User: The target is a SAP domain-containing protein from Dothideomycetes.

Target sequence: MAPTPSTTPSKTTNTTPKVPASSAASPGKEEIKDRLNRQENRTKAVNTNNIARVTNSQLTSADEKLQPLYSLKTNRPLDNFPPTAKNISRLSDIQLDAMLSGLEADRTGSKEQKVERLRMHLGLKPNPP

Starting binder sequence: MTTKEYLEELKKLKDDPKKFREFIKKQYGKSYLSVKQRTLINVLYMNYKEGGFNPPINEIIITKILQ

This is the structural model for those sequences.
């Protein structure tokens, strides 16, 4: 029982390859386009986060709704974003690491250090030591 | 110092948060920073550290620090 192979012989035609020499002539063009797209997404997220930090810096209560930050890697809102500053301490270590990773921030240190790092990224006032 | 020169100096300090804060304190002649002012300086620092900065947002933050 031959598994597949009959598809191979169907391409014995000498017709022009579907991948023309032009694609081989600009391999750096495809790579450059992908890099530019990723940078554009990052720049959009940076601009969103710049504004969100200003809004969050004006909050006066830990019960007020936080303006969400966006992942610098995807330009989408961070998953499981805490709705208020009060909820930040309820984040699991895994959730903290994911949020810090999306912000391209350091993920080392204690949970307390990660919480403080996240608070600074959010534009919130420093916690007293 | 022009606004452009001021922002370029801040960009040079994006990896040193203590010098960044002291530079802003010095520019506004402050010996003491309120909690609100320190928070806004941290926002400005984080915005510069990420490398994306909107000039109108910069001026808004700086103006609020002066208040």
């Amino acid at each position: 029982m031959a598994p597949t192979p009959s598809t191979t012989p169907s391409k014995t035609t000498n017709t022009t390859p579907k991948v023309p020499a032009s694609s081989a002539a600009s391999p750096g063009k495809e790579e450059i386009k992908d890099r530019l797209n990723r940078q554009e997404n990052r720049t959009k997220a940076v601009n969103t986060n710049n504004i969100a930090r200003v809004t969050n810096s004006q909050l006066t209560s830990a019960d007020e709704k936080l303006q969400p930050l966006y992942s610098l890697k995807t330009n989408r809102p961070l998953d499981n974003f805490p709705p208020t500053a009060k909820n930040i301490s309820r984040l699991s270590d895994i959730q903290l690491d994911a949020m810090l990773s999306g912000l391209e921030a350091d993920r080392t240190g204690s949970k307390e250090q990660k919480v403080e790092r996240l608070r600074m990224h959010l534009g919130l006032k420093p916690n007293p030591p | 110092m022009t606004t452009k020169e001021y922002l370029e100096e801040l960009k040079k300090l994006k990896d040193d948060p203590k010098k960044f804060r002291e530079f802003i304190k010095k520019q506004y002649g402050k010996s003491y920073l309120s909690v609100k002012q320190r928070t806004l300086i941290n926002v400005l620092y984080m915005n510069y550290k990420e490398g994306g900065f909107n000039p109108p947002i910069n001026e808004i933050i700086i103006t609020k620090i002066l208040q």

Reply: All structures and effects discussed here come from computational prediction, and real binding may differ.

User: What does L40F/N47D/G52L/I61E do to the starting binder?

Reply: Predicted affinity is much lower, so the starting design remains the incumbent. In its third helix, L40 grazes target S57 and N47 hydrogen-bonds to target R53. The backbone of loop residue G52 bonds to target N50, and fourth-helix I61 rests on target V54. The variant has no reliable placement. Putting a charge against valine may hurt, though no replacement is isolated.

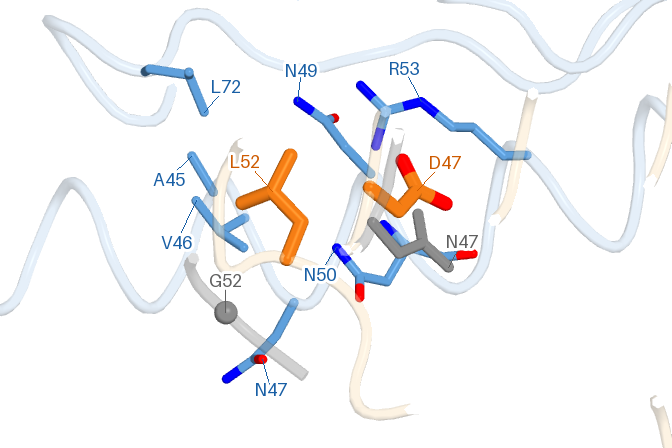
G52L and N47D overlaid on the earlier pose near target N50 and R53, with old side chains gray, new ones orange and target residues blue. Only one of the repeated predictions is pictured each time, with dashes for its possible hydrogen bonds; the text counts only contacts that most of the models share.

User: And L40M/V43N/Y45F/K64A?

Reply: This gives far lower predicted affinity, with no convincing bound arrangement. Binder L40, Y45 and K64 only brush the target, whereas V43 nestles against target R53 and G123. Polar asparagine may suit that close fit poorly.

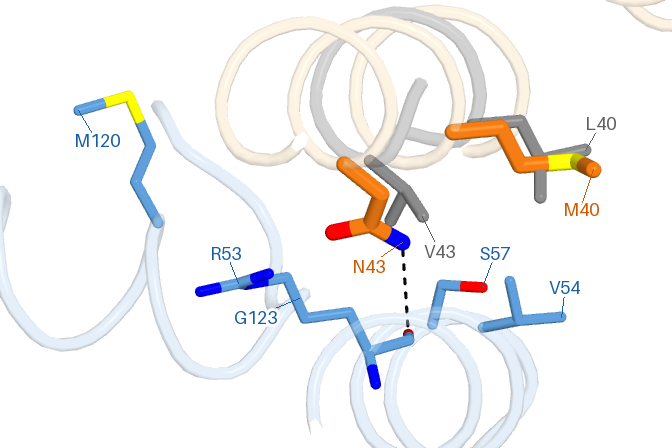
V43N and L40M near target R53, S57 and G123.

User: What about T39Q/M46D?

Reply: Predicted affinity falls sharply, and the docking becomes uncertain. Both sit in the third helix: T39 lies against target S57 and K125, and M46 against target R53, M120 and H121. Aspartate could pair with arginine, but probably cannot replace methionine's long nonpolar surface. Glutamine may also crowd threonine's spot.

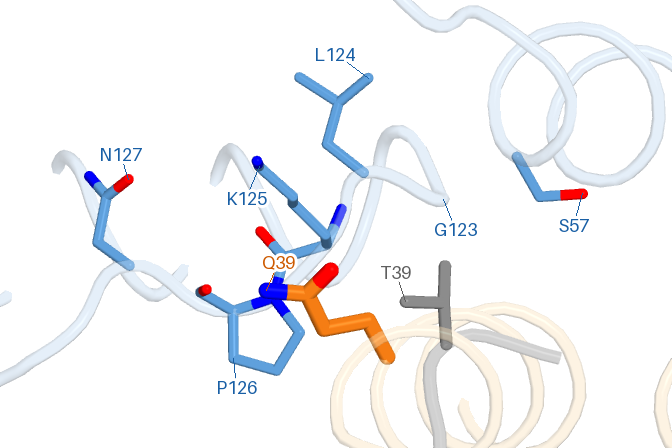
T39Q overlaid on the earlier pose near target S57 and K125.

User: How does T3V/S31Q/N42R/Y45I fare?

Reply: Predicted affinity is higher, and this variant becomes the incumbent. Binder N42 simply leaned on target M120. Arginine keeps that contact, reaches target P126, forms a salt bridge with target E116 and hydrogen-bonds to the backbone of target L124. Binder positions 3 and 31 make no lasting contact before or after, and Y45I gives up a faint touch on M120. Arginine's length and charge are the likeliest explanation, although all four changed together.

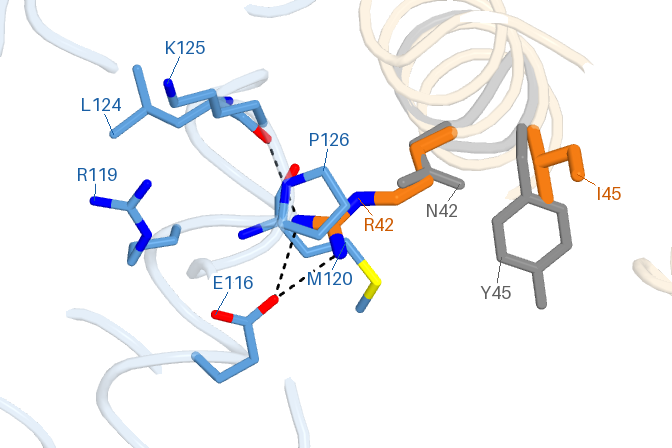
N42R and Y45I near target E116, M120, L124 and P126.

User: What happens with R42F/M46S/E50W/I61W?

Reply: The variant is far below the incumbent in predicted affinity and has no dependable pose. Binder E50, in the third helix, forms a salt bridge with target R53, makes a backbone hydrogen bond with target R42, and lies against target V46 and L72. Aromatic rings can reproduce neither its salt bridge nor that of binder R42. Serine also shortens binder position 46, while tryptophan at 61 may crowd target V54.

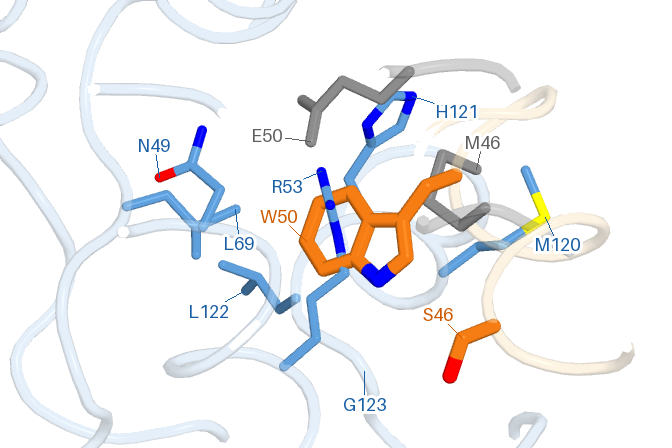
E50W and M46S overlaid on the earlier pose near target R53, M120 and H121.

User: And I24V/G51N?

Reply: Much lower affinity is predicted, and the binder's placement is unclear. The contacts hardly explain it: second-helix I24 has no stable target contact, and loop residue G51 only skims target V46. Valine may loosen the binder's own packing, or the loop may need glycine's flexibility.

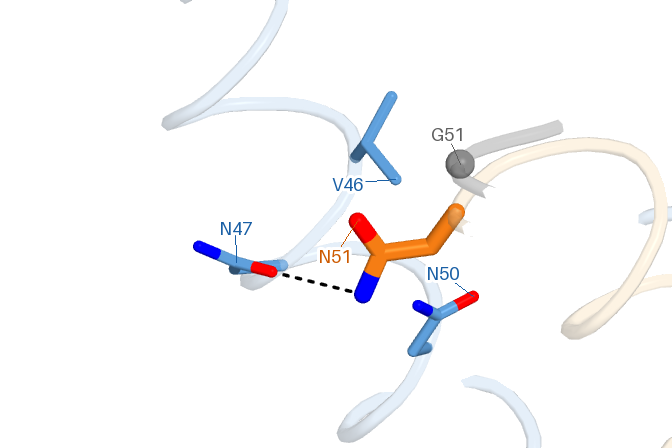
G51N near target V46, N47 and N50.

User: What does M46H/E50K/G51P/K64F give?

Reply: A steep drop in predicted affinity, without a trustworthy pose. Lysine puts a positive charge where binder E50 paired with target R53, inviting repulsion. Histidine replaces the flexible methionine beside target M120, proline constrains the loop, and phenylalanine replaces a lysine grazing target Q58. Any of these could contribute.

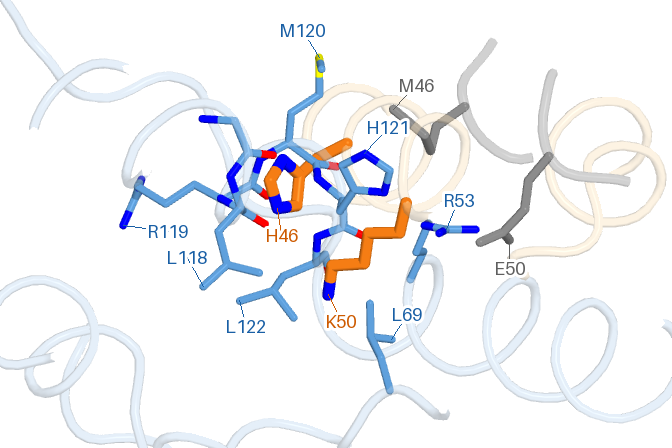
E50K and M46H overlaid on the earlier pose near target R53, M120 and H121.

User: How about E22K/I62V?

Reply: This variant has higher predicted affinity and takes over as the incumbent, keeping the earlier replacements. Neither position, in the binder's second and fourth helices respectively, touches the target consistently before or after. Direct contacts therefore don't explain the gain, which might reflect altered charge or internal packing.

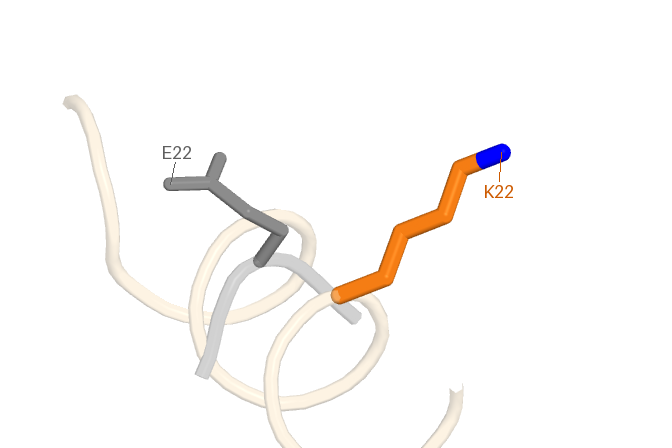
E22K, with the old binder overlaid on the new pose and no target residue near enough to draw.

User: What does I24V/G51N do on this background?

Reply: Predicted affinity is again much lower, with no well-defined complex. Here neither binder I24 nor G51 holds a target contact. That suggests an effect on the binder's own shape, but the two replacements are never separated.

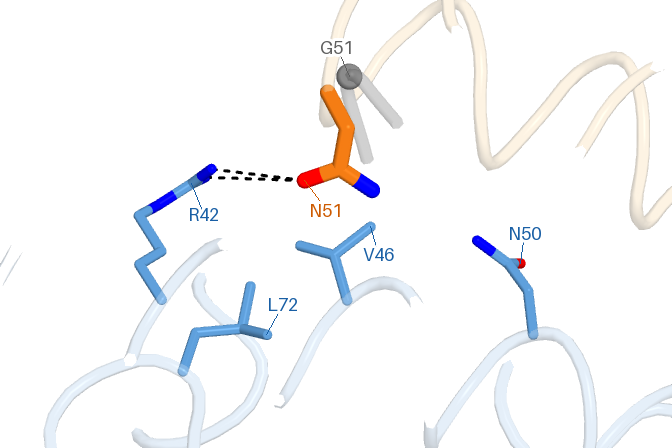
G51N near target R42, V46, N50 and L72.

User: And T39V/R42Y?

Reply: Affinity is predicted to be far lower, and no clear pose emerges. Valine is about threonine's size but lacks its hydroxyl, beside target S57 and K125. Tyrosine might cover target M120 and P126 as binder R42 does, but cannot form the salt bridge with target E116.

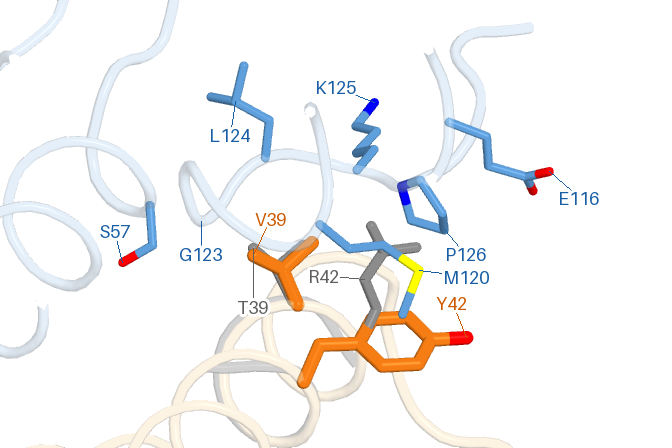
T39V and R42Y near target S57, E116, M120 and K125.

User: What about I60L/I61V?

Reply: Predicted affinity is much lower, and the docking is unreliable. In the binder's fourth helix, I61 rests on target V54 and I60 just brushes it. Both replacements stay hydrophobic, but leucine branches differently and valine is shorter, so precise shape may matter here.

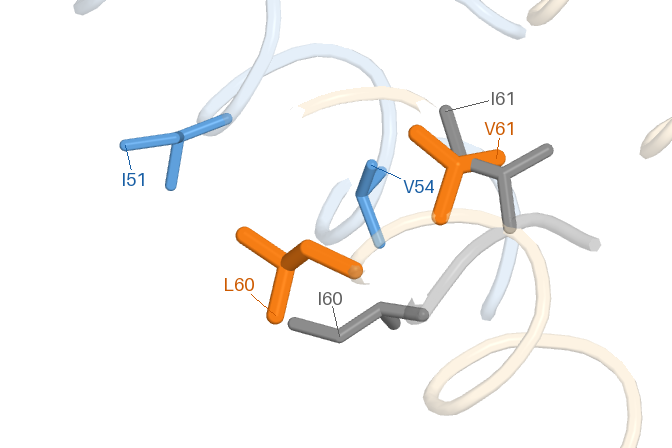
I61V and I60L near target I51 and V54.

User: How does K36Q/R42I/N47S/N54L compare?

Reply: It falls far short of the incumbent in predicted affinity, with no settled placement. Binder N47 now hydrogen-bonds to target N50 and R53, and the binder's loop residue N54 bonds to target N47. Serine may not reach, leucine's side chain cannot hydrogen-bond, and isoleucine cannot pair with target E116. Binder K36 only grazes target Q58, so the other three seem likelier causes.

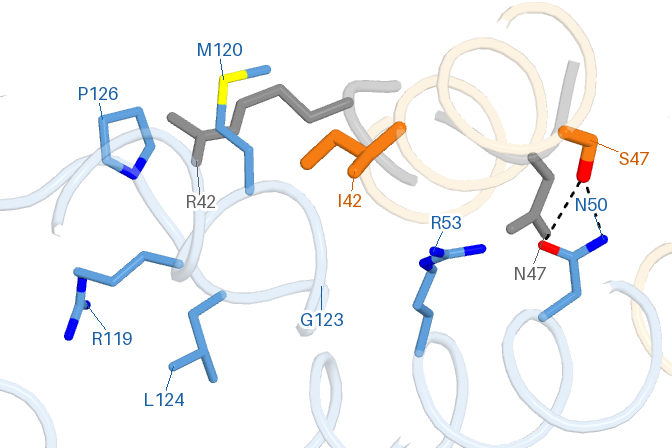
R42I and N47S near target N50, R53, M120 and P126.

User: What happens with V43W/M46Q?

Reply: Predicted affinity drops a long way, leaving no credible pose. Binder V43 and M46 sit a helical turn apart, both against target R53. Tryptophan may be too bulky for valine's place beside target G123, while glutamine makes the surface facing target M120 and H121 more polar.

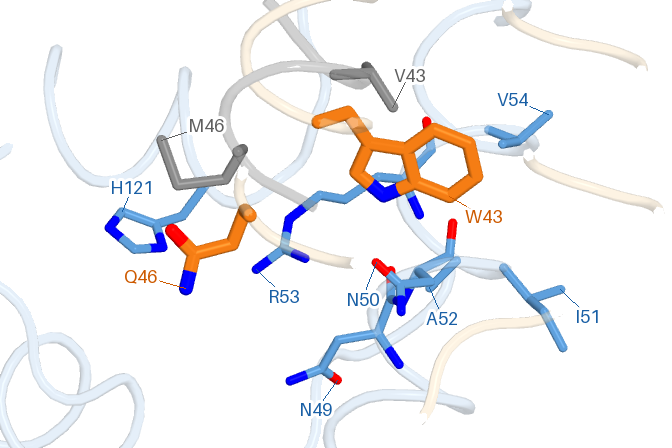
V43W and M46Q overlaid on the earlier pose near target R53, V54 and H121.

User: And N47L/I57R?

Reply: The prediction is for much lower affinity and an ill-defined complex. Leucine removes the amide of binder N47, which bonds to target N50 and R53. In the fourth helix, I57 lies on target N50 and I51, a partly nonpolar patch that may not accommodate charged arginine.

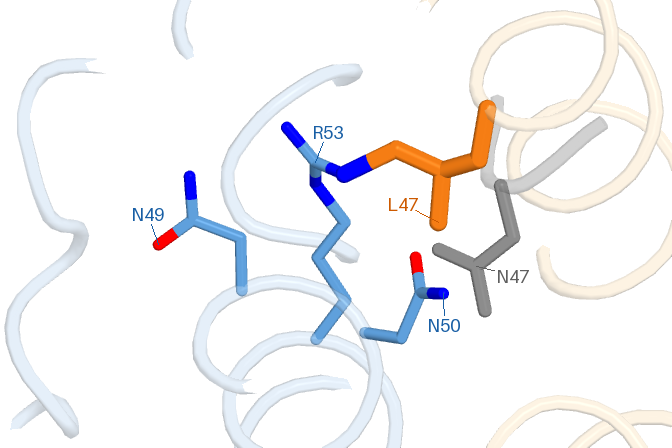
N47L near target N49, N50 and R53.

User: What does N47H/N54Y do?

Reply: It makes predicted affinity far lower, with no secure placement. Both rings can hydrogen-bond, but they are bulkier than the asparagines that link the binder to target N50, R53 and N47. These bonds may depend on reach and geometry as well as polarity.

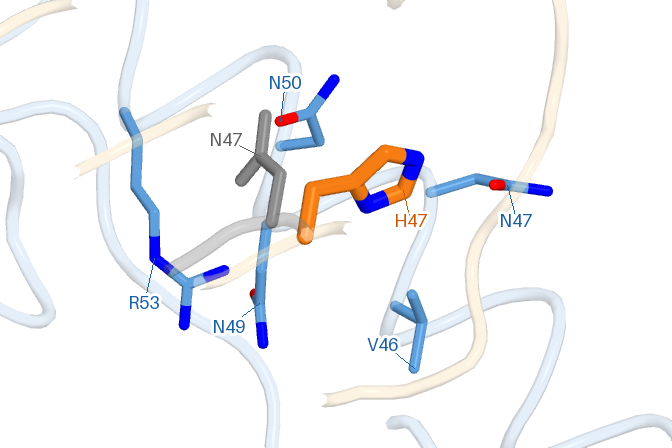
N47H near target N47, N50 and R53.

User: How about V35Y/N47Y/E50R/K64N?

Reply: Predicted affinity is much lower, and the pose is uncertain. Arginine at binder position 50 would face the like charge of target R53. Tyrosines add bulk where binder V35 meets target K125 and binder N47 meets target N50, and asparagine shortens K64, which now rests on target Q58. Charge repulsion is plausible but not isolated.

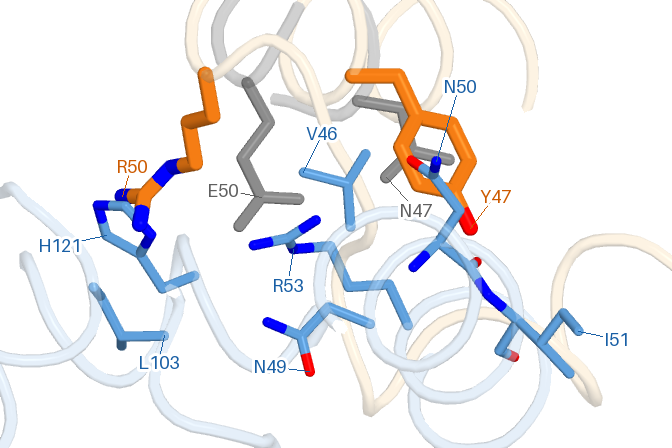
E50R and N47Y overlaid on the earlier pose near target V46, N50 and R53.

User: Which design is best overall, and what does this target want?

Reply: The best carries T3V/E22K/S31Q/N42R/Y45I/I62V. Its predicted affinity is much higher than the starting binder's, and its interface is modelled with confidence.

Final sequence: MTVKEYLEELKKLKDDPKKFRKFIKKQYGKQYLSVKQRTLIRVLIMNYKEGGFNPPINEIIVTKILQ

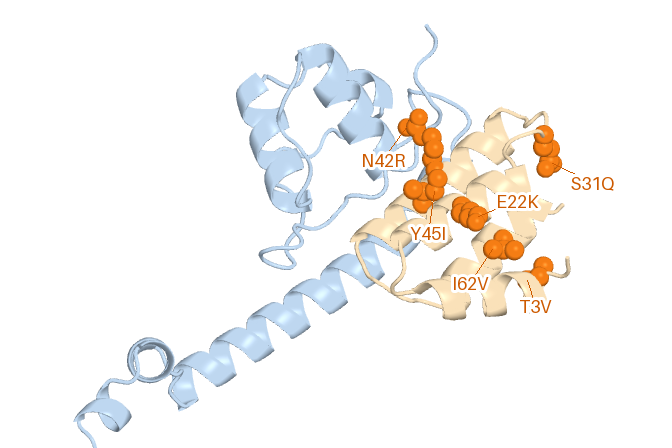
The whole final complex, with the target pale blue, the binder pale orange and side chains that differ from the start as orange spheres.

The predictions favor a third helix with two complementary charges: binder R42 for target E116, and binder E50 for target R53. Between them, they favor compact V43 beside target G123 and flexible, nonpolar M46 against target R53, M120 and H121. Small V35 and T39 meet target K125.

Asparagines at binder positions 47 and 54 supply hydrogen bonds, the first to target N50 and R53 and the second to target N47. In the fourth helix, isoleucines at 57 and 61 cover target I51 and V54, while K64 lies along target Q58.

The predictions disfavor variants that remove or reverse the paired charges, put polar groups at the nonpolar contacts, or bring bulky rings into these close fits. They also support retaining binder I24 and the glycines at 51 and 52. Because every variant combines replacements, these preferences for individual positions remain inferences.